# Designing a minibinder for a bacterial PD(D/E)XK endonuclease domain-containing protein

Target sequence: MNAIDASTMTGAAGEHLVMSRLLSRGYIAALAPQGVPNFDIVVTSVDGTQLCAFQVKTRWDKGSDGGWHMRQKHEELTNPRIFYCFVDLGKHASNAAEIYVIPSPIVANVIRTSHATWLSNPGARGQKRNDSNIRRLLPDYTKLMGPQTPYVAGWLNRYHENWDQIASITQPAPQLEERT

Starting binder sequence: SDEIFEKYEAKMRELQKAHKKEFEALKERGKKDPEAADEVMDEQMELIARIAKEAIKVMGPEDIKALLSSS

Predicted starting complex, target first:
């Protein structure tokens, strides 16, 4: 196992899990070659009428805030053909994995606005925040953004295994407001 | 069904290797011209999709039908 670290194995596990989901649903899905930025998987339908891509973010549920690591550059990825798959592998390999499928414009807005809120609030001891390229995609933003945020606990539930978004890629997007 | 996916993945690897120069050219264009970044991204998606559509042909019509019925 020379030169392969745990984060590389984690990413590969997530990518292959997403591939399995897509192929089993009848999509033509393929991993992007090494060196292609901004997406890990390309998907098309068998009839060729749909084309999209996925960026996969994978974590283990081990001693973190429940979120995924992101970077400032992801605020700029708003291509409507690109979705994120946020994969939570759980605490142990025997756990069922959870996958959340989220359009890139939504992710860009969430991480941009949550970071802006974090920057504007002093730390617990009154210390001023220093800006950085670090972003977090959280399953619950209540502590960071207050209880009025739309991104409270459970906000990811509407994206859970929501592969039907691929079928609607050529339609207007009114569907996002039906989850209450 | 596992044999079907193995054939598909092997064909994908073969075709991606055969298009290595195209992928390298797209990567270099994106590095040299930041204003072309969105266009390069779309072309990368389209190239990968074209390769995948060719690779799926290693499956017969019944194999493709079985994949579609599972969705």
């Amino acid at each position: 196992m020379n030169a392969i670290d745990a984060s590389t194995m984690t990413g590969a596990a997530g990518e292959h899990l997403v591939m399995s989901r897509l192929l089993s649903r009848g999509y033509i899905a393929a991993l992007a070659p090494q060196g292609v930025p901004n997406f890990d998987i390309v998907v098309t339908s068998v009839d060729g009428t749909q084309l999209c891509a996925f960026q996969v973010k994978t974590r283990w549920d081990k001693g973190s805030d429940g979120g995924w690591h992101m970077r400032q550059k992801h605020e700029e990825l708003t291509n409507p053909r690109i979705f994120y798959c946020f994969v939570d592998l759980g605490k142990h390999a025997s756990n069922a994995a959870e996958i959340y499928v989220i359009p890139s414009p939504i992710v860009a807005n969430v991480i941009r606005t949550s970071h802006a809120t974090w920057l504007s609030n002093p730390g617990a001891r009154g210390q001023k925040r220093n800006d950085s390229n670090i972003r977090r995609l959280l399953p619950d933003y209540t502590k960071l953004m207050g209880p009025q945020t739309p991104y409270v606990a459970g906000w990811l539930n509407r994206y859970h295994e929501n592969w039907d978004q691929i079928a609607s890629i050529t339609q207007p997007a009114p569907q996002l407001e039906e989850r209450t | 069904s596992d044999e079907i996916f193995e054939k598909y993945e092997a064909k994908m690897r073969e075709l991606q290797k055969a298009h290595k120069k195209e992928f390298e050219a797209l990567k270099e264009r994106g590095k040299k011209d930041p204003e072309a970044a969105d266009e390069v991204m779309d072309e990368q998606m389209e190239l990968i999709a074209r390769i995948a559509k060719e690779a799926i042909k290693v499956m017969g019509p019944e194999d493709i039908k079985a994949l579609l019925s599972s969705s």

Nothing here comes from an experiment: the structures and all effects on binding are model predictions.

## The central helix and its neighbor

Problem: The starting design is the first baseline. How does M45Q, in the binder's helix 2, compare?

Solution: It is computed to be strongly unfavorable and is dropped. Binder Met45 nestles among target Phe39, Val42, Ala53, Arg81 and Ile82, whereas the glutamine candidate cannot be placed reliably on the target. This largely hydrophobic pocket probably cannot satisfy a buried polar amide.

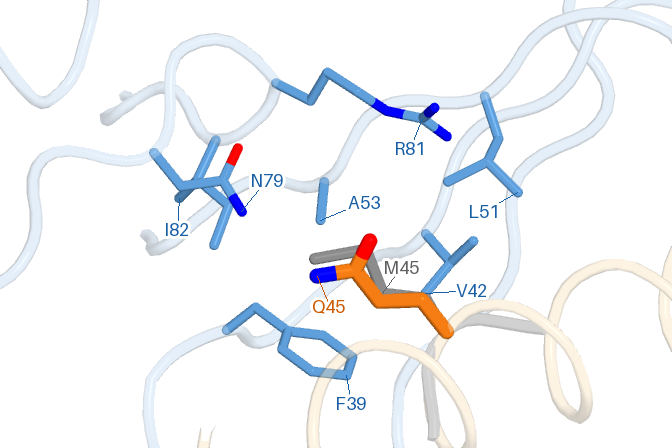
M45Q beside target Phe39, Val42 and Ile82, with the old side chain gray, the new one orange and target residues blue. These views use one predicted model apiece and draw its polar contacts as dashes; the text follows the consensus of the predictions, so the two can differ.

Problem: What does F5Y do near the start of helix 1?

Solution: The mutation is computed to be favorable and joins the baseline. Binder Phe5 only grazes target Leu23, while Tyr5 rests against both Met19 and Leu23 on a target helix. Binder Leu67 also gains target Leu23, though binder Leu68 loosens from target Val46. Tyrosine keeps the aromatic ring and adds a hydroxyl, and fuller coverage of this hydrophobic patch may explain the gain.

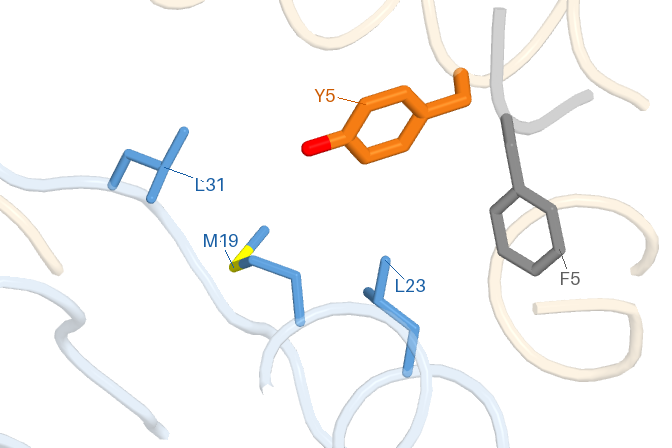
F5Y with target Met19, Leu23 and Leu31.

Problem: M12Q + D42F makes helix 1 more polar and helix 2 more hydrophobic. What is the net effect?

Solution: Computed to be favorable, this candidate becomes the baseline. Binder position 12 touches target Ala30 either way. Position 42 trades a hydrogen bond to target Asn79 for packing against target Leu51 and Arg81, and binder Asp38 takes over the bond. The ring's added nonpolar contact is a plausible cause, but neither mutation is tested alone.

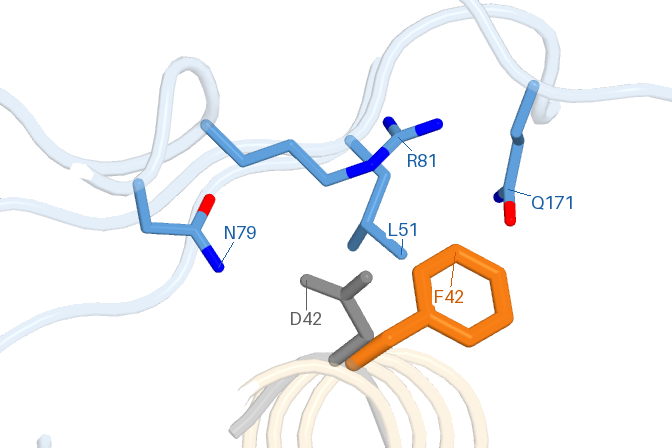
D42F with target Leu51, Asn79 and Arg81.

## Around target Thr44 and Pro37

Problem: How does K53R + S70G, changing helix 2 and the binder's tail, fare?

Solution: It is computed to be neutral, so the baseline stays. Binder Lys53 lies against target Thr44; arginine, with its broad guanidinium group, adds a hydrogen bond there and reaches target Val46 and Gly48. Binder Gly70 gives up serine's faint contact with target Ser24.

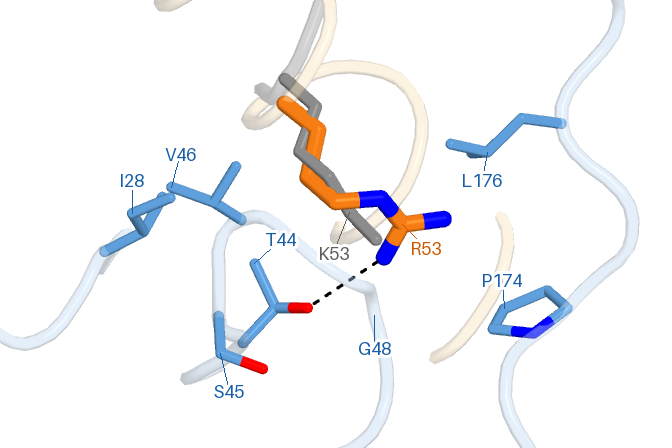
K53R with target Thr44, Val46 and Gly48.

Problem: What follows from K27F, an aromatic replacement in helix 1?

Solution: The computed effect is negligible, and the mutation is left out. Binder Lys27 brushes target Gly35, while phenylalanine settles against target Pro37. Aromatic rings often pair well with proline, but this loop contact brings no evident benefit.

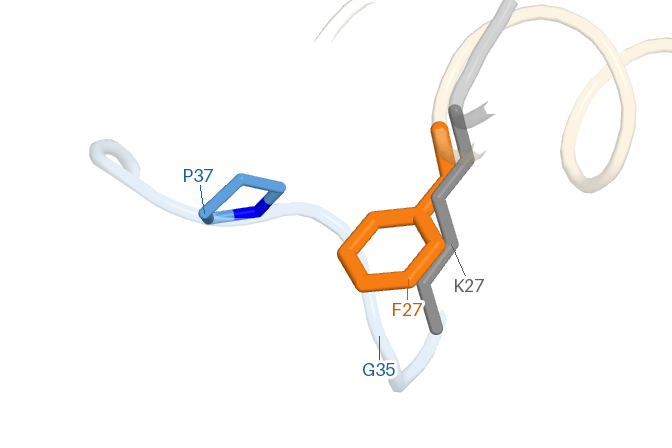
K27F with target Gly35 and Pro37.

Problem: A49G + K53R alters neighboring turns of helix 2. What happens?

Solution: The pair is computed to be neutral and is not kept. Without its methyl group, binder position 49 only skims target Val42 and Thr44, while binder Arg53 again hydrogen-bonds to Thr44. The mutations could offset each other, or both could matter little.

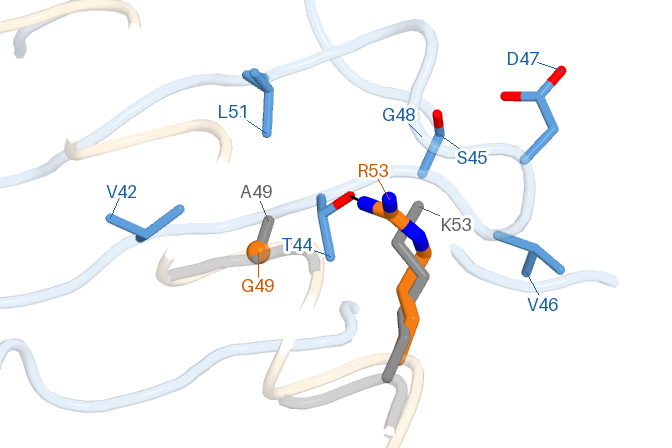
A49G + K53R with target Val42, Thr44 and Val46.

Problem: What does K53R do by itself?

Solution: It too is computed to be neutral, and lysine stays. Arginine makes the same contacts, and binder Glu46 bonds to target Gln171. However, binder Tyr5 loses target Met19 and binder Asp38 loses target Asn79. Since arginine alone changes little, A49G and S70G probably cost little too.

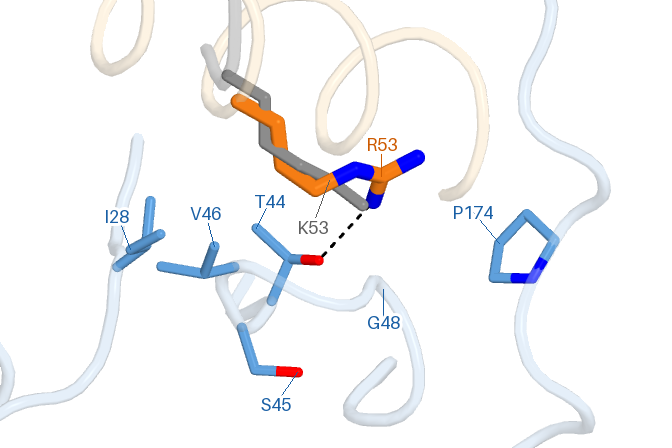
K53R with target Ile28, Thr44, Val46 and Gly48.

## Along target Ala29 to Phe39

Problem: E9F + Q16L makes two polar positions in helix 1 hydrophobic. How does it compare?

Solution: This candidate is computed to be unfavorable and is discarded. Binder Glu9 has only light contact with target Met19 and Leu31, whereas Phe9 presses against target His16 and Leu31. Binder Leu16 still meets target Pro33 but cannot make glutamine's hydrogen bond to the Leu31 backbone. That loss may be the cause, although the two mutations are not separated.

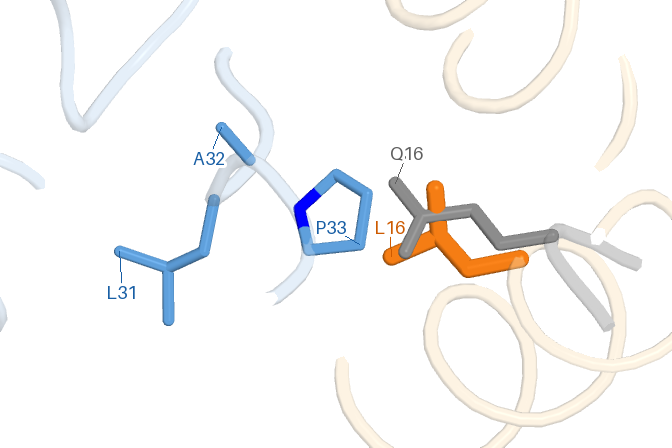
Q16L with target Leu31, Ala32 and Pro33.

Problem: Q12N shortens a helix 1 side chain by one carbon. Does it matter?

Solution: The computed outcome is essentially unchanged, and Gln12 remains. Asparagine scarcely reaches target Ala30, suggesting that close packing from this position is dispensable.

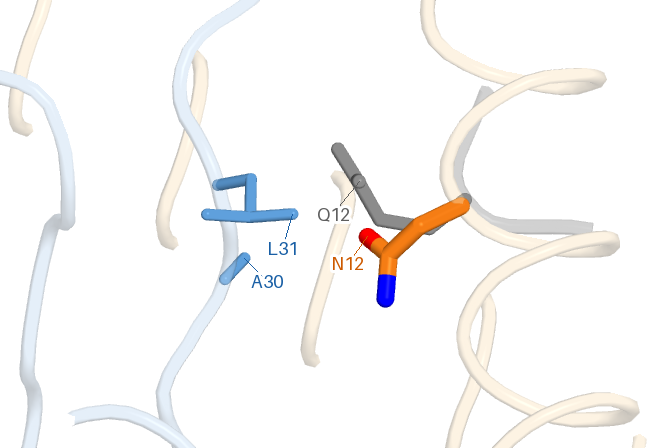
Q12N with target Ala30 and Leu31.

Problem: What is the effect of Q44F in helix 2?

Solution: It is computed to be neutral and is set aside. Binder Gln44 sits loosely by target Val36, Pro37 and Phe39, and phenylalanine engages all three. The ring suits this nonpolar loop, so these contacts do not explain the lack of gain.

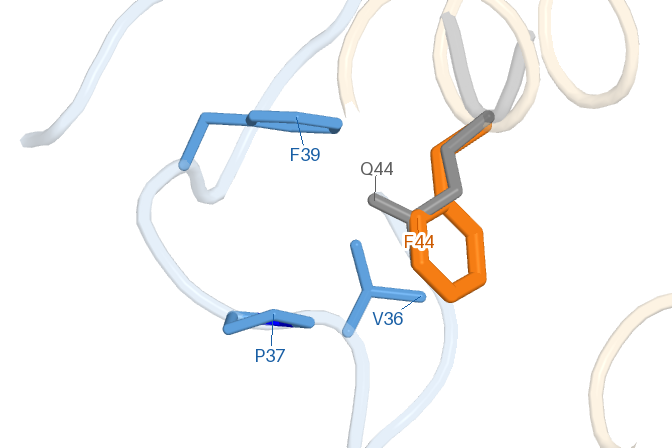
Q44F with target Val36, Pro37 and Phe39.

Problem: How does E9M, which removes a charge from helix 1, fare?

Solution: The mutation is computed to be neutral, leaving the baseline intact. Binder Met9 leans on target Leu31. A hydrophobic residue is thus tolerated here, which points toward Q16L in the earlier pair, though methionine is more flexible than phenylalanine.

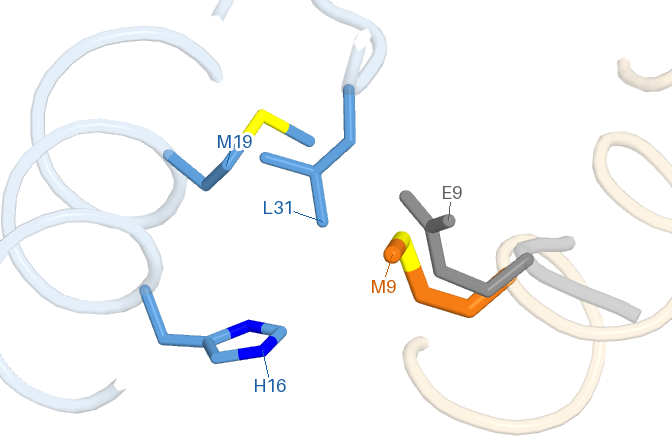
E9M with target His16, Met19 and Leu31.

## The length of helix 2

Problem: What comes of E22D + K53R, conservative changes in helices 1 and 2?

Solution: Computed to be level with the baseline, the pair is not adopted. Neither acid at binder position 22 has a lasting target contact. Binder Arg53 bonds to target Thr44 and touches target Gly48, again without apparent benefit.

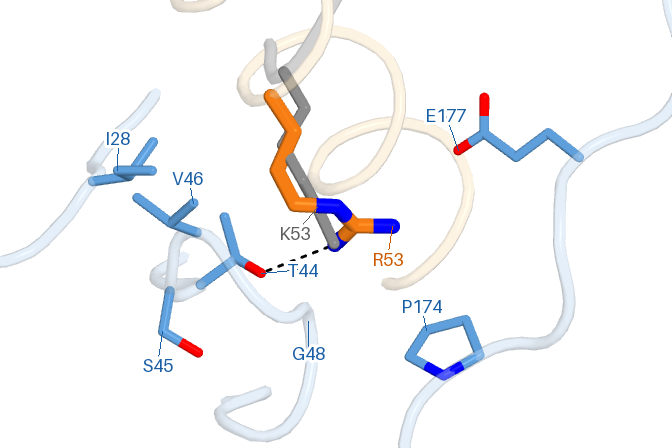
K53R with target Thr44 and Gly48.

Problem: I56L moves a side-chain branch late in helix 2. What results?

Solution: The swap is computed to be neutral, and isoleucine stays. Both isomers cover target Ile28, so nonpolar character may matter more here than exact shape.

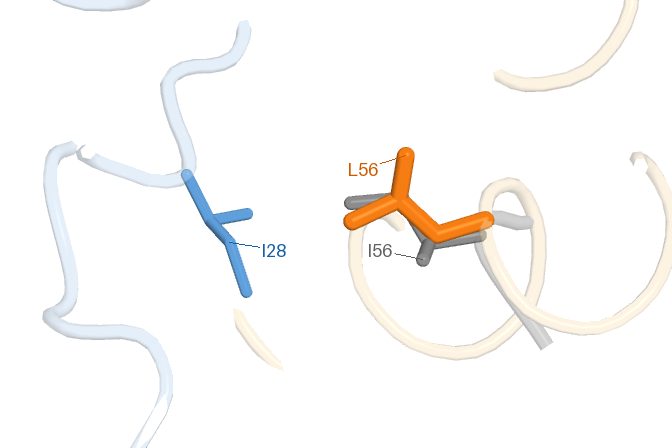
I56L with target Ile28.

Problem: How do two familiar helix 2 mutations behave together in Q44F + K53R?

Solution: The combination is computed to be neutral and is not carried forward. Binder Phe44 and Arg53 each make the contacts seen separately. Meanwhile binder Tyr5, Asp38 and Met41 lose target Met19, Asn79 and Phe39, respectively, so local gains may be offset elsewhere.

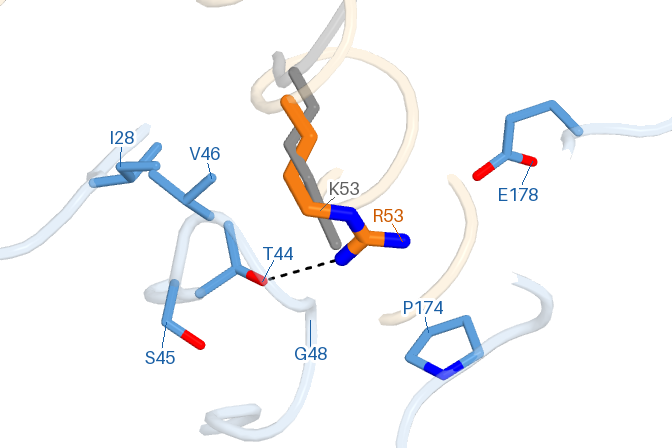
K53R with target Thr44, Ser45, Val46 and Gly48.

Problem: M41T puts a smaller, polar residue in helix 2. What happens?

Solution: It is computed to make little difference, and the baseline holds. Binder Met41 spans target Asn38, Phe39 and Leu77, while threonine retains only Phe39. This position appears more forgiving than binder position 45, one turn away.

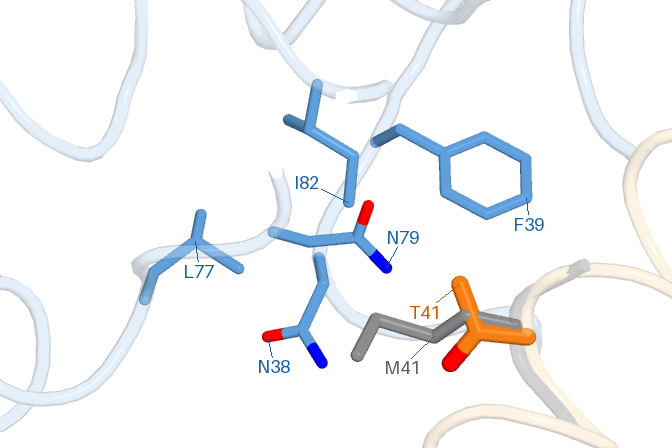
M41T with target Asn38, Phe39 and Leu77.

Problem: What does F42M do by exchanging a ring for a flexible chain?

Solution: The exchange is computed to be neutral, so Phe42 remains. Methionine keeps contact with target Arg81 but not target Leu51. A nonpolar chain lying along the arginine may be sufficient.

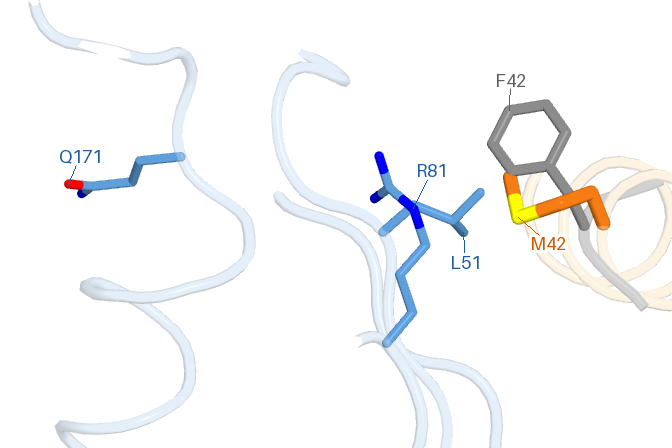
F42M with target Leu51, Arg81 and Gln171.

## The flanking helices

Problem: How does Y8H + Q16R, in helix 1, compare with the baseline?

Solution: It is computed to be unfavorable and is rejected. Binder Tyr8 and Gln16 hydrogen-bond to the backbone of target Ala29 and Leu31, respectively. Their replacements lose both bonds, with His8 resting on target Leu23 and Arg16 on target Pro33. Binder Gln12 picks up bonds to both backbone sites, apparently without compensating. The original bonding geometry may matter, but neither mutation can be blamed alone.

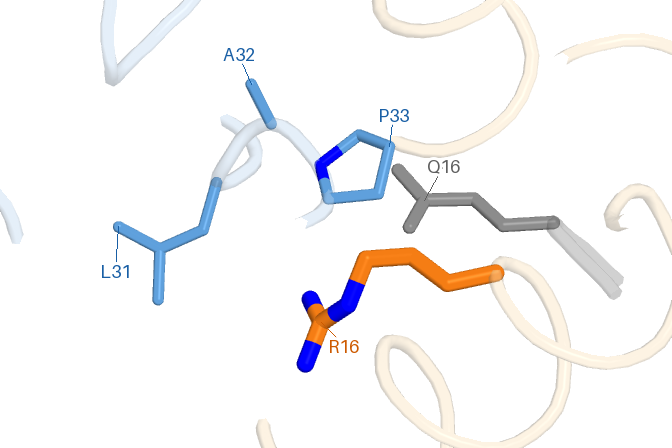
Q16R with target Leu31, Ala32 and Pro33.

Problem: F42D + L68A restores an aspartate in helix 2 and shortens a side chain in helix 3. What is the outcome?

Solution: The pair is computed to be unfavorable, and the baseline stands. Binder Asp42 regains its bond to target Asn79 but gives up packing with target Leu51 and Arg81. Binder Leu68 lightly touches target Leu23, Ser24, Gly26, Tyr27 and Val46, of which alanine reaches only Val46. A preference for nonpolar residues fits every variant at position 42, though L68A may contribute.

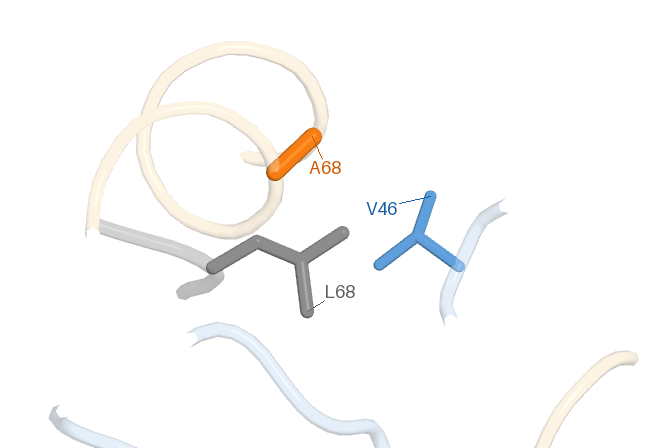
L68A with target Val46, the old binder overlaid on the new pose.

## The whole interface

The best design carries F5Y + M12Q + D42F. It is computed to be far more favorable than the start, with a confidently predicted interface.

Final binder sequence: SDEIYEKYEAKQRELQKAHKKEFEALKERGKKDPEAADEVMFEQMELIARIAKEAIKVMGPEDIKALLSSS

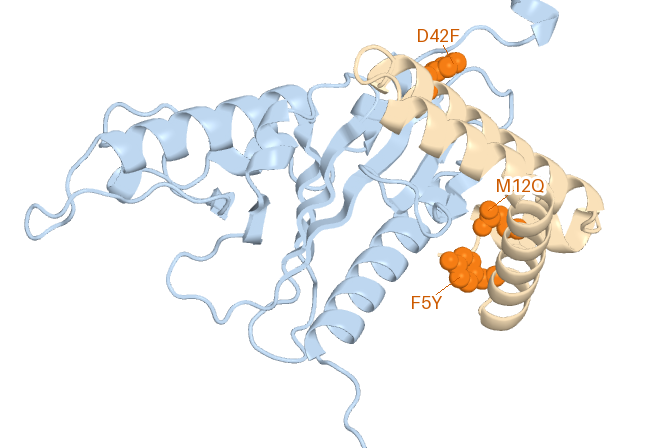
The final complex, with the target pale blue, the binder pale orange and side chains that differ from the start as orange spheres.

The predictions favor a hydrophobic face on binder helix 2. Met45 fills the pocket around target Phe39, Val42 and Ile82, with binder Ile48 alongside. Position 42 accepts phenylalanine or methionine against target Arg81, and position 56 accepts isoleucine or leucine against target Ile28. On binder helix 1, they favor Tyr5 over target Met19 and Leu23, and apparently Tyr8 and Gln16 as hydrogen-bond partners for the target backbone.

They argue against a polar amide at binder position 45 and, less certainly because the mutations come in pairs, against aspartate at 42 or replacing Tyr8 and Gln16. Extra contacts from binder positions 9, 27, 44 and 53 bring no predicted gain in binding.